# Tuning a minibinder against a bacterial AIG2-like protein

The target is a bacterial gamma-glutamylcyclotransferase AIG2-like domain-containing protein, or possibly one domain of it.

Target sequence: MISRHISIFFYGLFMDADVLRTKGFEPANPRPAEVAGMALRIGKRATLVPDMSSSVHGIVMDLTHNDIDRLYADESVASYRAEAVLARLSDSTSIAALCFNLPIPPERGVTNDEYREKLREVGRKVGLPTGYVDSV

Starting minibinder, 83 residues: SRDDDLYNEIEAYLTVVVTNPDPEDRRRAIRGYIETLEGMIRTPNAREMLDYVEARLREIEGKFPPDVVRKLWAGYREARRAV

Computed backbone of the complex, before any changes:
Amino acid sequence: MISRHISIFFYGLFMDADVLRTKGFEPANPRPAEVAGMALRIGKRATLVPDMSSSVHGIVMDLTHNDIDRLYADESVASYRAEAVLARLSDSTSIAALCFNLPIPPERGVTNDEYREKLREVGRKVGLPTGYVDSV
Amino acid sequence: SRDDDLYNEIEAYLTVVVTNPDPEDRRRAIRGYIETLEGMIRTPNAREMLDYVEARLREIEGKFPPDVVRKLWAGYREARRAV
């Protein structure tokens, strides 16, 4: 059995590959992507929820199965569950990627200005569309 | 490459089936897995890709309920017949 990478769509603070490298991971091939039909829901932590009228921008990276297991073994993200999403790349092709979401999303109307500002900073650093970043 | 994308897609969908207990999430992942198989049979390397899928199913099938196992193998056999 040949070990392969899996593509992951990151939409939170892990969009920054340098954050992952600081944690001792070696993500490959980070590239911008968009997932239609989902919206960002932010409470104490962020997740995606279905929303046919929205899109989420983020970064797809390739990680090994071992790296994914280690990344999501951390207690702070252990409650996330893997889903598959179709991520549209800049060349207009789509790939299926893993996306880690909360099974029970935070309530609407919960504010987390500190997290939102950090997410905007990351979004600017990794080059997400300015209009999307400003709307976070 | 397109070939690498197909391998990554199969791995993503199987990972959801293995790790996510929600029946709806599993159903969607199985549908995606079947669609990815349909992409694989259209490549020059279809046989090699299906060999990989078969090995993966044998490795992980003990982790699923019987109806999930049947659906995954049925999709695989349909794809294999097309090649």

The site on the target combines strand residues (I6, S7, R81 to A84, I95 to L98, and F100), a helix bearing H65, I68 and D69, and loop residues near the N-terminus, including M1 and R4. The binder meets this surface mainly through its helix 1.

Every structure and binding effect described here is a computational prediction, not a measurement. Each step makes one mutation in the incumbent, the best design so far.

## Step 1: E11F

Binder E11, in helix 1, rests against target I6 and hydrogen-bonds to H65. Compared with the starting design, the E11F variant is predicted to bind far worse, and it is dropped. No reliable pose emerges, so any explanation is an inference: phenylalanine cannot keep the hydrogen bond, and its ring may fit poorly.

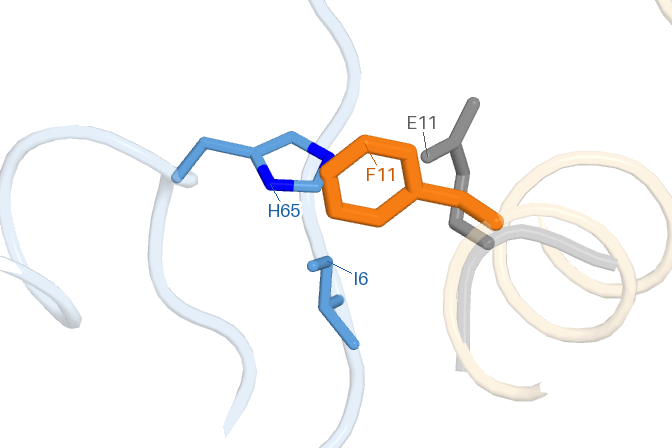
E11F laid onto the earlier design's pose, with the old side chain in gray, the new one in orange, and target I6 and H65 in blue. Here and below, any dashes link polar atoms that lie close in one sampled model; the discussion ignores those that don't recur across predictions.

## Step 2: N20Y

Binder N20, in the loop after helix 1, hydrogen-bonds to the backbone of target A82. With N20Y, predicted binding comes out far weaker, and the incumbent stays. The variant cannot be placed with confidence. A bond to backbone demands precise geometry, which the much longer tyrosine probably cannot reproduce.

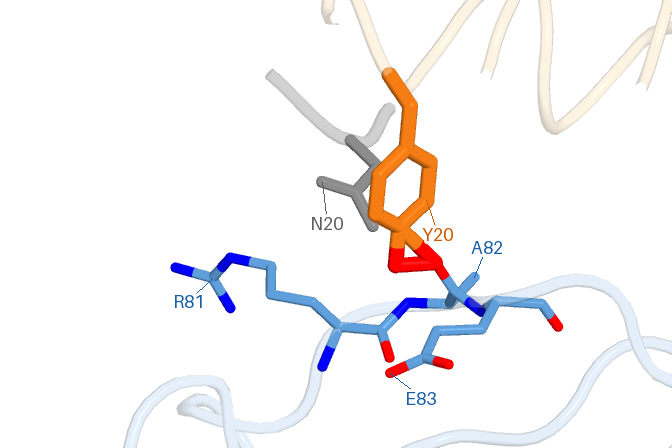
N20Y with target R81, A82 and E83.

## Step 3: T19R

Binder T19, at the end of helix 1, only grazes target A82. What T19R does to modelled binding is improve it, and the variant becomes the incumbent. R19 lies against target I68 and A82 and forms a salt bridge with D69. A long side chain with a polar tip seems to suit this spot, though the comparison does not show that any one contact is necessary.

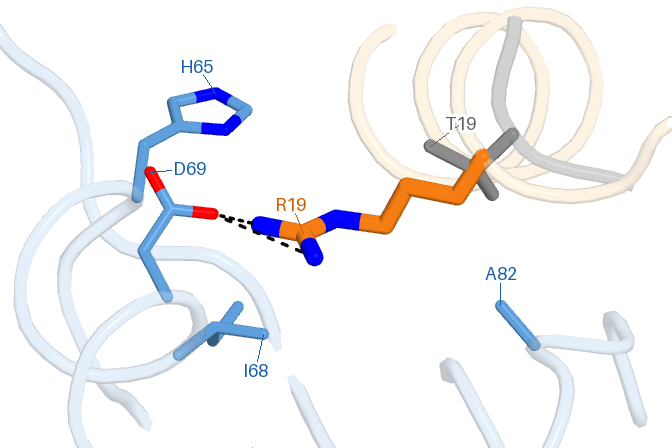
T19R with target H65, I68, D69 and A82.

## Step 4: E59Q

Binder E59, in helix 3, has no lasting contact with the target. The predicted effect of E59Q is neutral, so the incumbent keeps glutamate. Q59 brushes target M1 and I2, while binder Y13 loses its contact with target A96, and binder V16 its contact with target A82. The charge at position 59 appears to matter little.

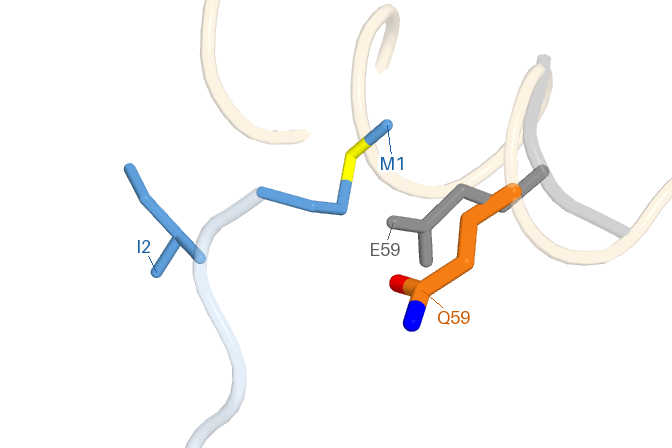
E59Q with target M1 and I2.

## Step 5: R19L

Binder R19 touches target I68 and A82 and pairs with D69. Under R19L, the interface is expected to become weaker, and arginine stays. L19 contacts target A82 and F100 but no longer I68 or D69. A branched, wholly nonpolar side chain may be a poor neighbor for the acidic D69, bringing bulk without any polar compensation.

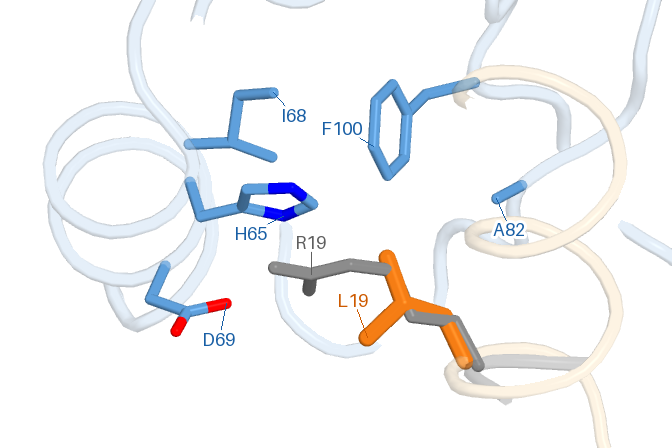
R19L with target H65, I68, D69, A82 and F100.

## Step 6: E11L

Leucine now replaces binder E11, the partner of target I6 and H65. Set against the incumbent, E11L is predicted to bind far worse and is discarded. It yields no trustworthy pose. Since leucine fares like phenylalanine, lost polarity is a likelier shared cause than ring size.

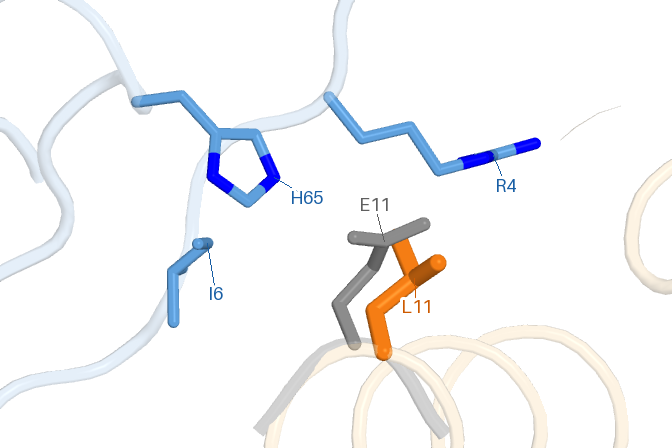
E11L laid onto the earlier design's pose, with target R4, I6 and H65.

## Step 7: V16F

Binder V16, in helix 1, sits on target strand residues A82, E83 and A84. With V16F, computed binding comes out far weaker than for the incumbent, which is retained. The modelled arrangement is too uncertain to read contacts from. Helix and strand probably approach too closely here to admit an aromatic ring.

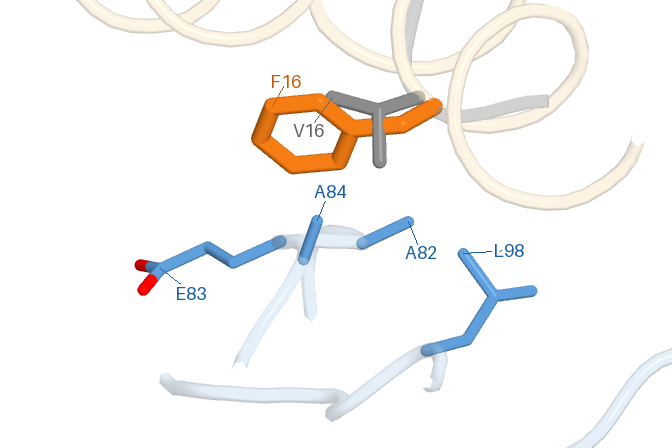
V16F laid onto the earlier design's pose, with target A82, E83, A84 and L98.

## Step 8: E59D

This mutation shortens binder E59, which has no stable partner on the target. E59D does essentially nothing to predicted binding and is not kept. D59 just reaches target M1. Elsewhere, binder N8 gains hydrogen bonds to target S7 and the A96 backbone, while binder Y13 loses touch with A96. New hydrogen bonds in a model need not signal a better design.

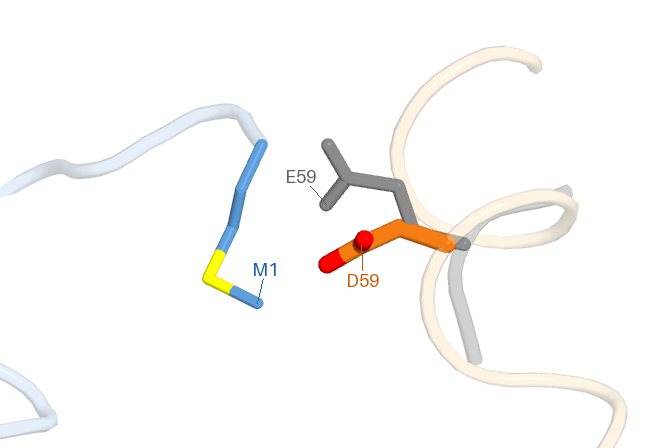
E59D with target M1.

## Step 9: D25I

Binder D25, in helix 2, holds its negative charge close to that of target E83. The prediction for D25I is favorable, and it joins T19R in the incumbent. I25 packs against E83, and binder T15 gains a contact with target H65. The likely benefit is that repulsion gives way to packing, since a glutamate's carbon stem can accept a nonpolar neighbor.

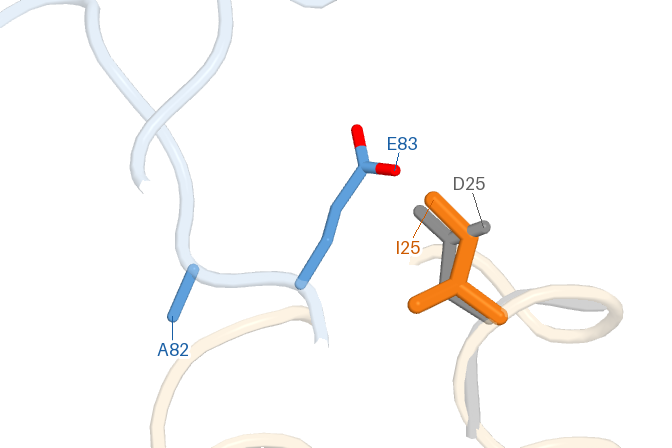
D25I with target A82 and E83.

## Step 10: V16R

Arginine takes the place of binder V16, which lies over target A82, E83 and A84. Under V16R, the interface is predicted to become far weaker, so valine stays. No dependable pose is found. Arginine and phenylalanine differ in chemistry but are both much larger than valine, which points to a limit on space.

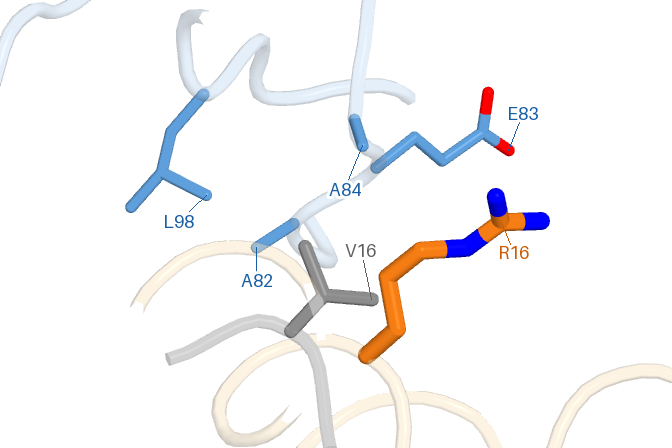
V16R with target A82, E83, A84 and L98.

## Step 11: R19G

Glycine removes the binder side chain that reaches target I68, A82 and D69. Weighed against the incumbent, R19G has about equivalent predicted binding, and R19 is retained. G19 only skims target R81, and binder T15 loses its contact with target H65.

The salt bridge thus looks dispensable, at least with I25 present. The contacts do not explain why glycine is tolerated when leucine is not. Glycine may avoid awkward bulk, but the two mutations are also made in different incumbents.

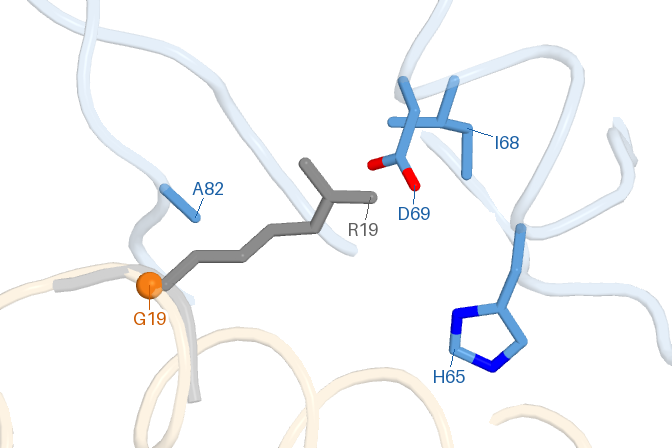
R19G with target H65, I68, D69 and A82.

## Step 12: E59M

In the current incumbent, binder E59 leans on target M1. With E59M, modelled binding comes out about equal, and the incumbent is unchanged. M59 touches the same residue. A chain terminus is often mobile, which may be why a greasier partner earns nothing there.

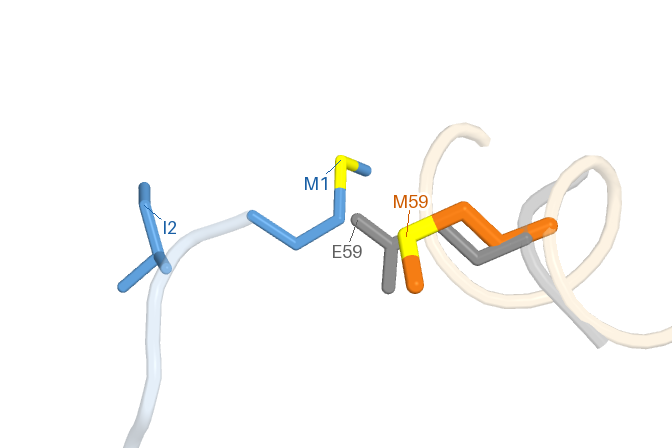
E59M with target M1 and I2.

## Step 13: E11S

Binder E11 hydrogen-bonds to target H65 in the incumbent. What E11S does to predicted binding is reduce it, so glutamate stays. S11 touches target I6 but lacks the bond to H65. Binder R19 and R56 gain contacts with target F100 and H65, respectively, while binder T15 loses H65. Serine is polar, which may explain a milder setback than with leucine or phenylalanine, but it seems too short to stand in for glutamate.

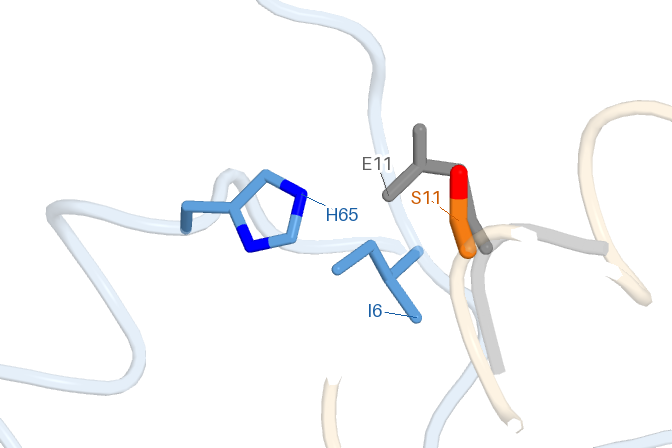
E11S with target I6 and H65.

## Step 14: E9S

Binder E9, in helix 1, rests on target A96. For E9S, the computed verdict is no appreciable effect, and it is not carried forward. S9 hydrogen-bonds to the backbone of A96, apparently trading one modest interaction for another.

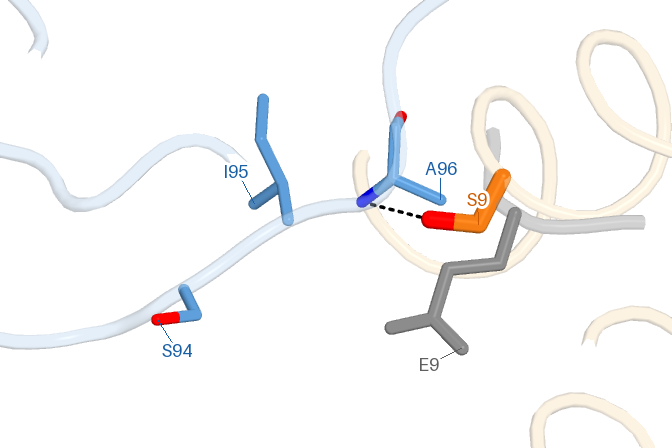
E9S with target S94, I95 and A96.

## Step 15: Y52E

Binder Y52, in helix 3, lies against target I2 and R4. Under Y52E, the interface is expected to become neither stronger nor weaker, and tyrosine stays. E52 forms a salt bridge with R4, and binder E11 adds packing against target H65. The ion pair may simply offset the lost aromatic contact.

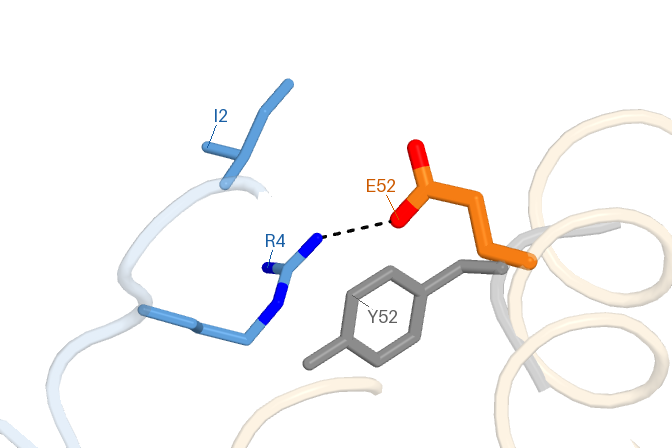
Y52E with target I2 and R4.

## Step 16: A12V

Binder A12, midway along helix 1, contacts target A97 in the incumbent. Compared with that design, A12V is predicted to bind far better, and it becomes the incumbent. V12 nestles among target A84, A96, A97 and L98. Binder N8 gains hydrogen bonds to the backbones of target S7 and A96, while binder T15 loses its contact with target H65.

Valine's extra methyl groups probably fill a hydrophobic hollow that alanine leaves partly empty. Similar N8 bonds accompany E59D without benefit, so packing is the more plausible cause.

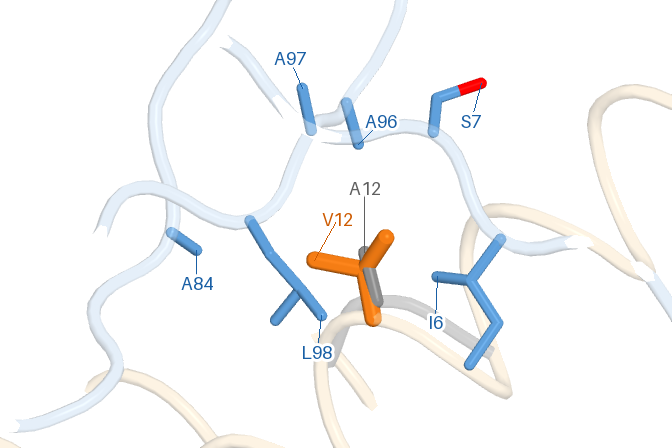
A12V with target I6, S7, A84, A96, A97 and L98.

## Step 17: F64L

Binder F64 lies in a loop and makes no persistent contact with the target. With F64L, predicted binding comes out about level with the incumbent, which stands. L64 also stays clear of the target, the likely reason that little changes.

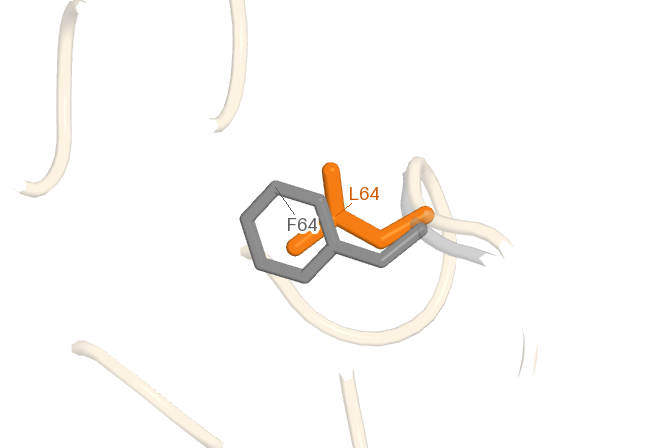
F64L, with no target residue close enough to be drawn.

## The design with A12V, T19R and D25I

The best design overall is the last incumbent: SRDDDLYNEIEVYLTVVVRNPDPEIRRRAIRGYIETLEGMIRTPNAREMLDYVEARLREIEGKFPPDVVRKLWAGYREARRAV

It carries A12V, T19R and D25I, is predicted to bind far better than the start, and has a confidently modelled interface. Binder V12, Y13, T15 and V16 cover the target strands around A84 and L98, flanked by backbone hydrogen bonds from binder N8 and N20. Binder E11 and R56 hydrogen-bond to target H65, and binder R19 pairs with target D69. Binder Y7 and I25 rest on target R4 and E83, respectively.

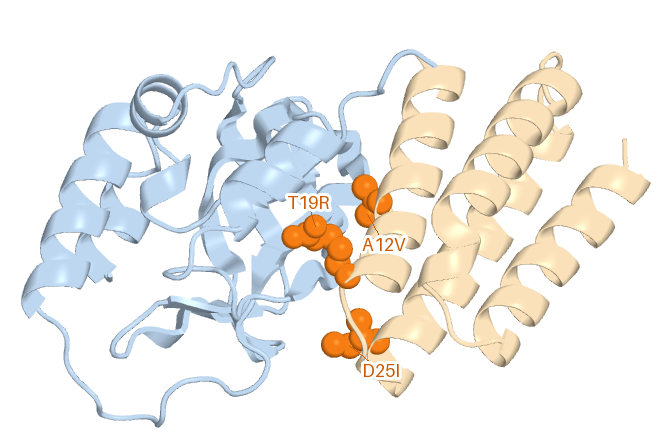
The whole final complex, with the target in pale blue, the binder in pale orange, and the side chains changed by A12V, T19R and D25I as orange spheres.

## What this target wants from a binder

The predictions favor a helix that presents compact hydrophobic side chains to the target's alanine-rich strands. Valine suits both binder positions 12 and 16: alanine seems too small at 12, and phenylalanine and arginine too large at 16.

Around that core, they favor polar groups with suitable reach, namely glutamate at binder position 11 for target H65 and asparagine at 20 for the backbone of target A82. Isoleucine is preferred to aspartate at 25, beside target E83. At 19, arginine ranks above threonine and leucine, although glycine does about as well where tried. The substitutions made at 9, 52, 59 and 64 make little predicted difference.

The choices to avoid in the binder, by these predictions, are a nonpolar or short side chain at 11, bulk at 16, leucine at 19, tyrosine at 20, and a negative charge facing target E83.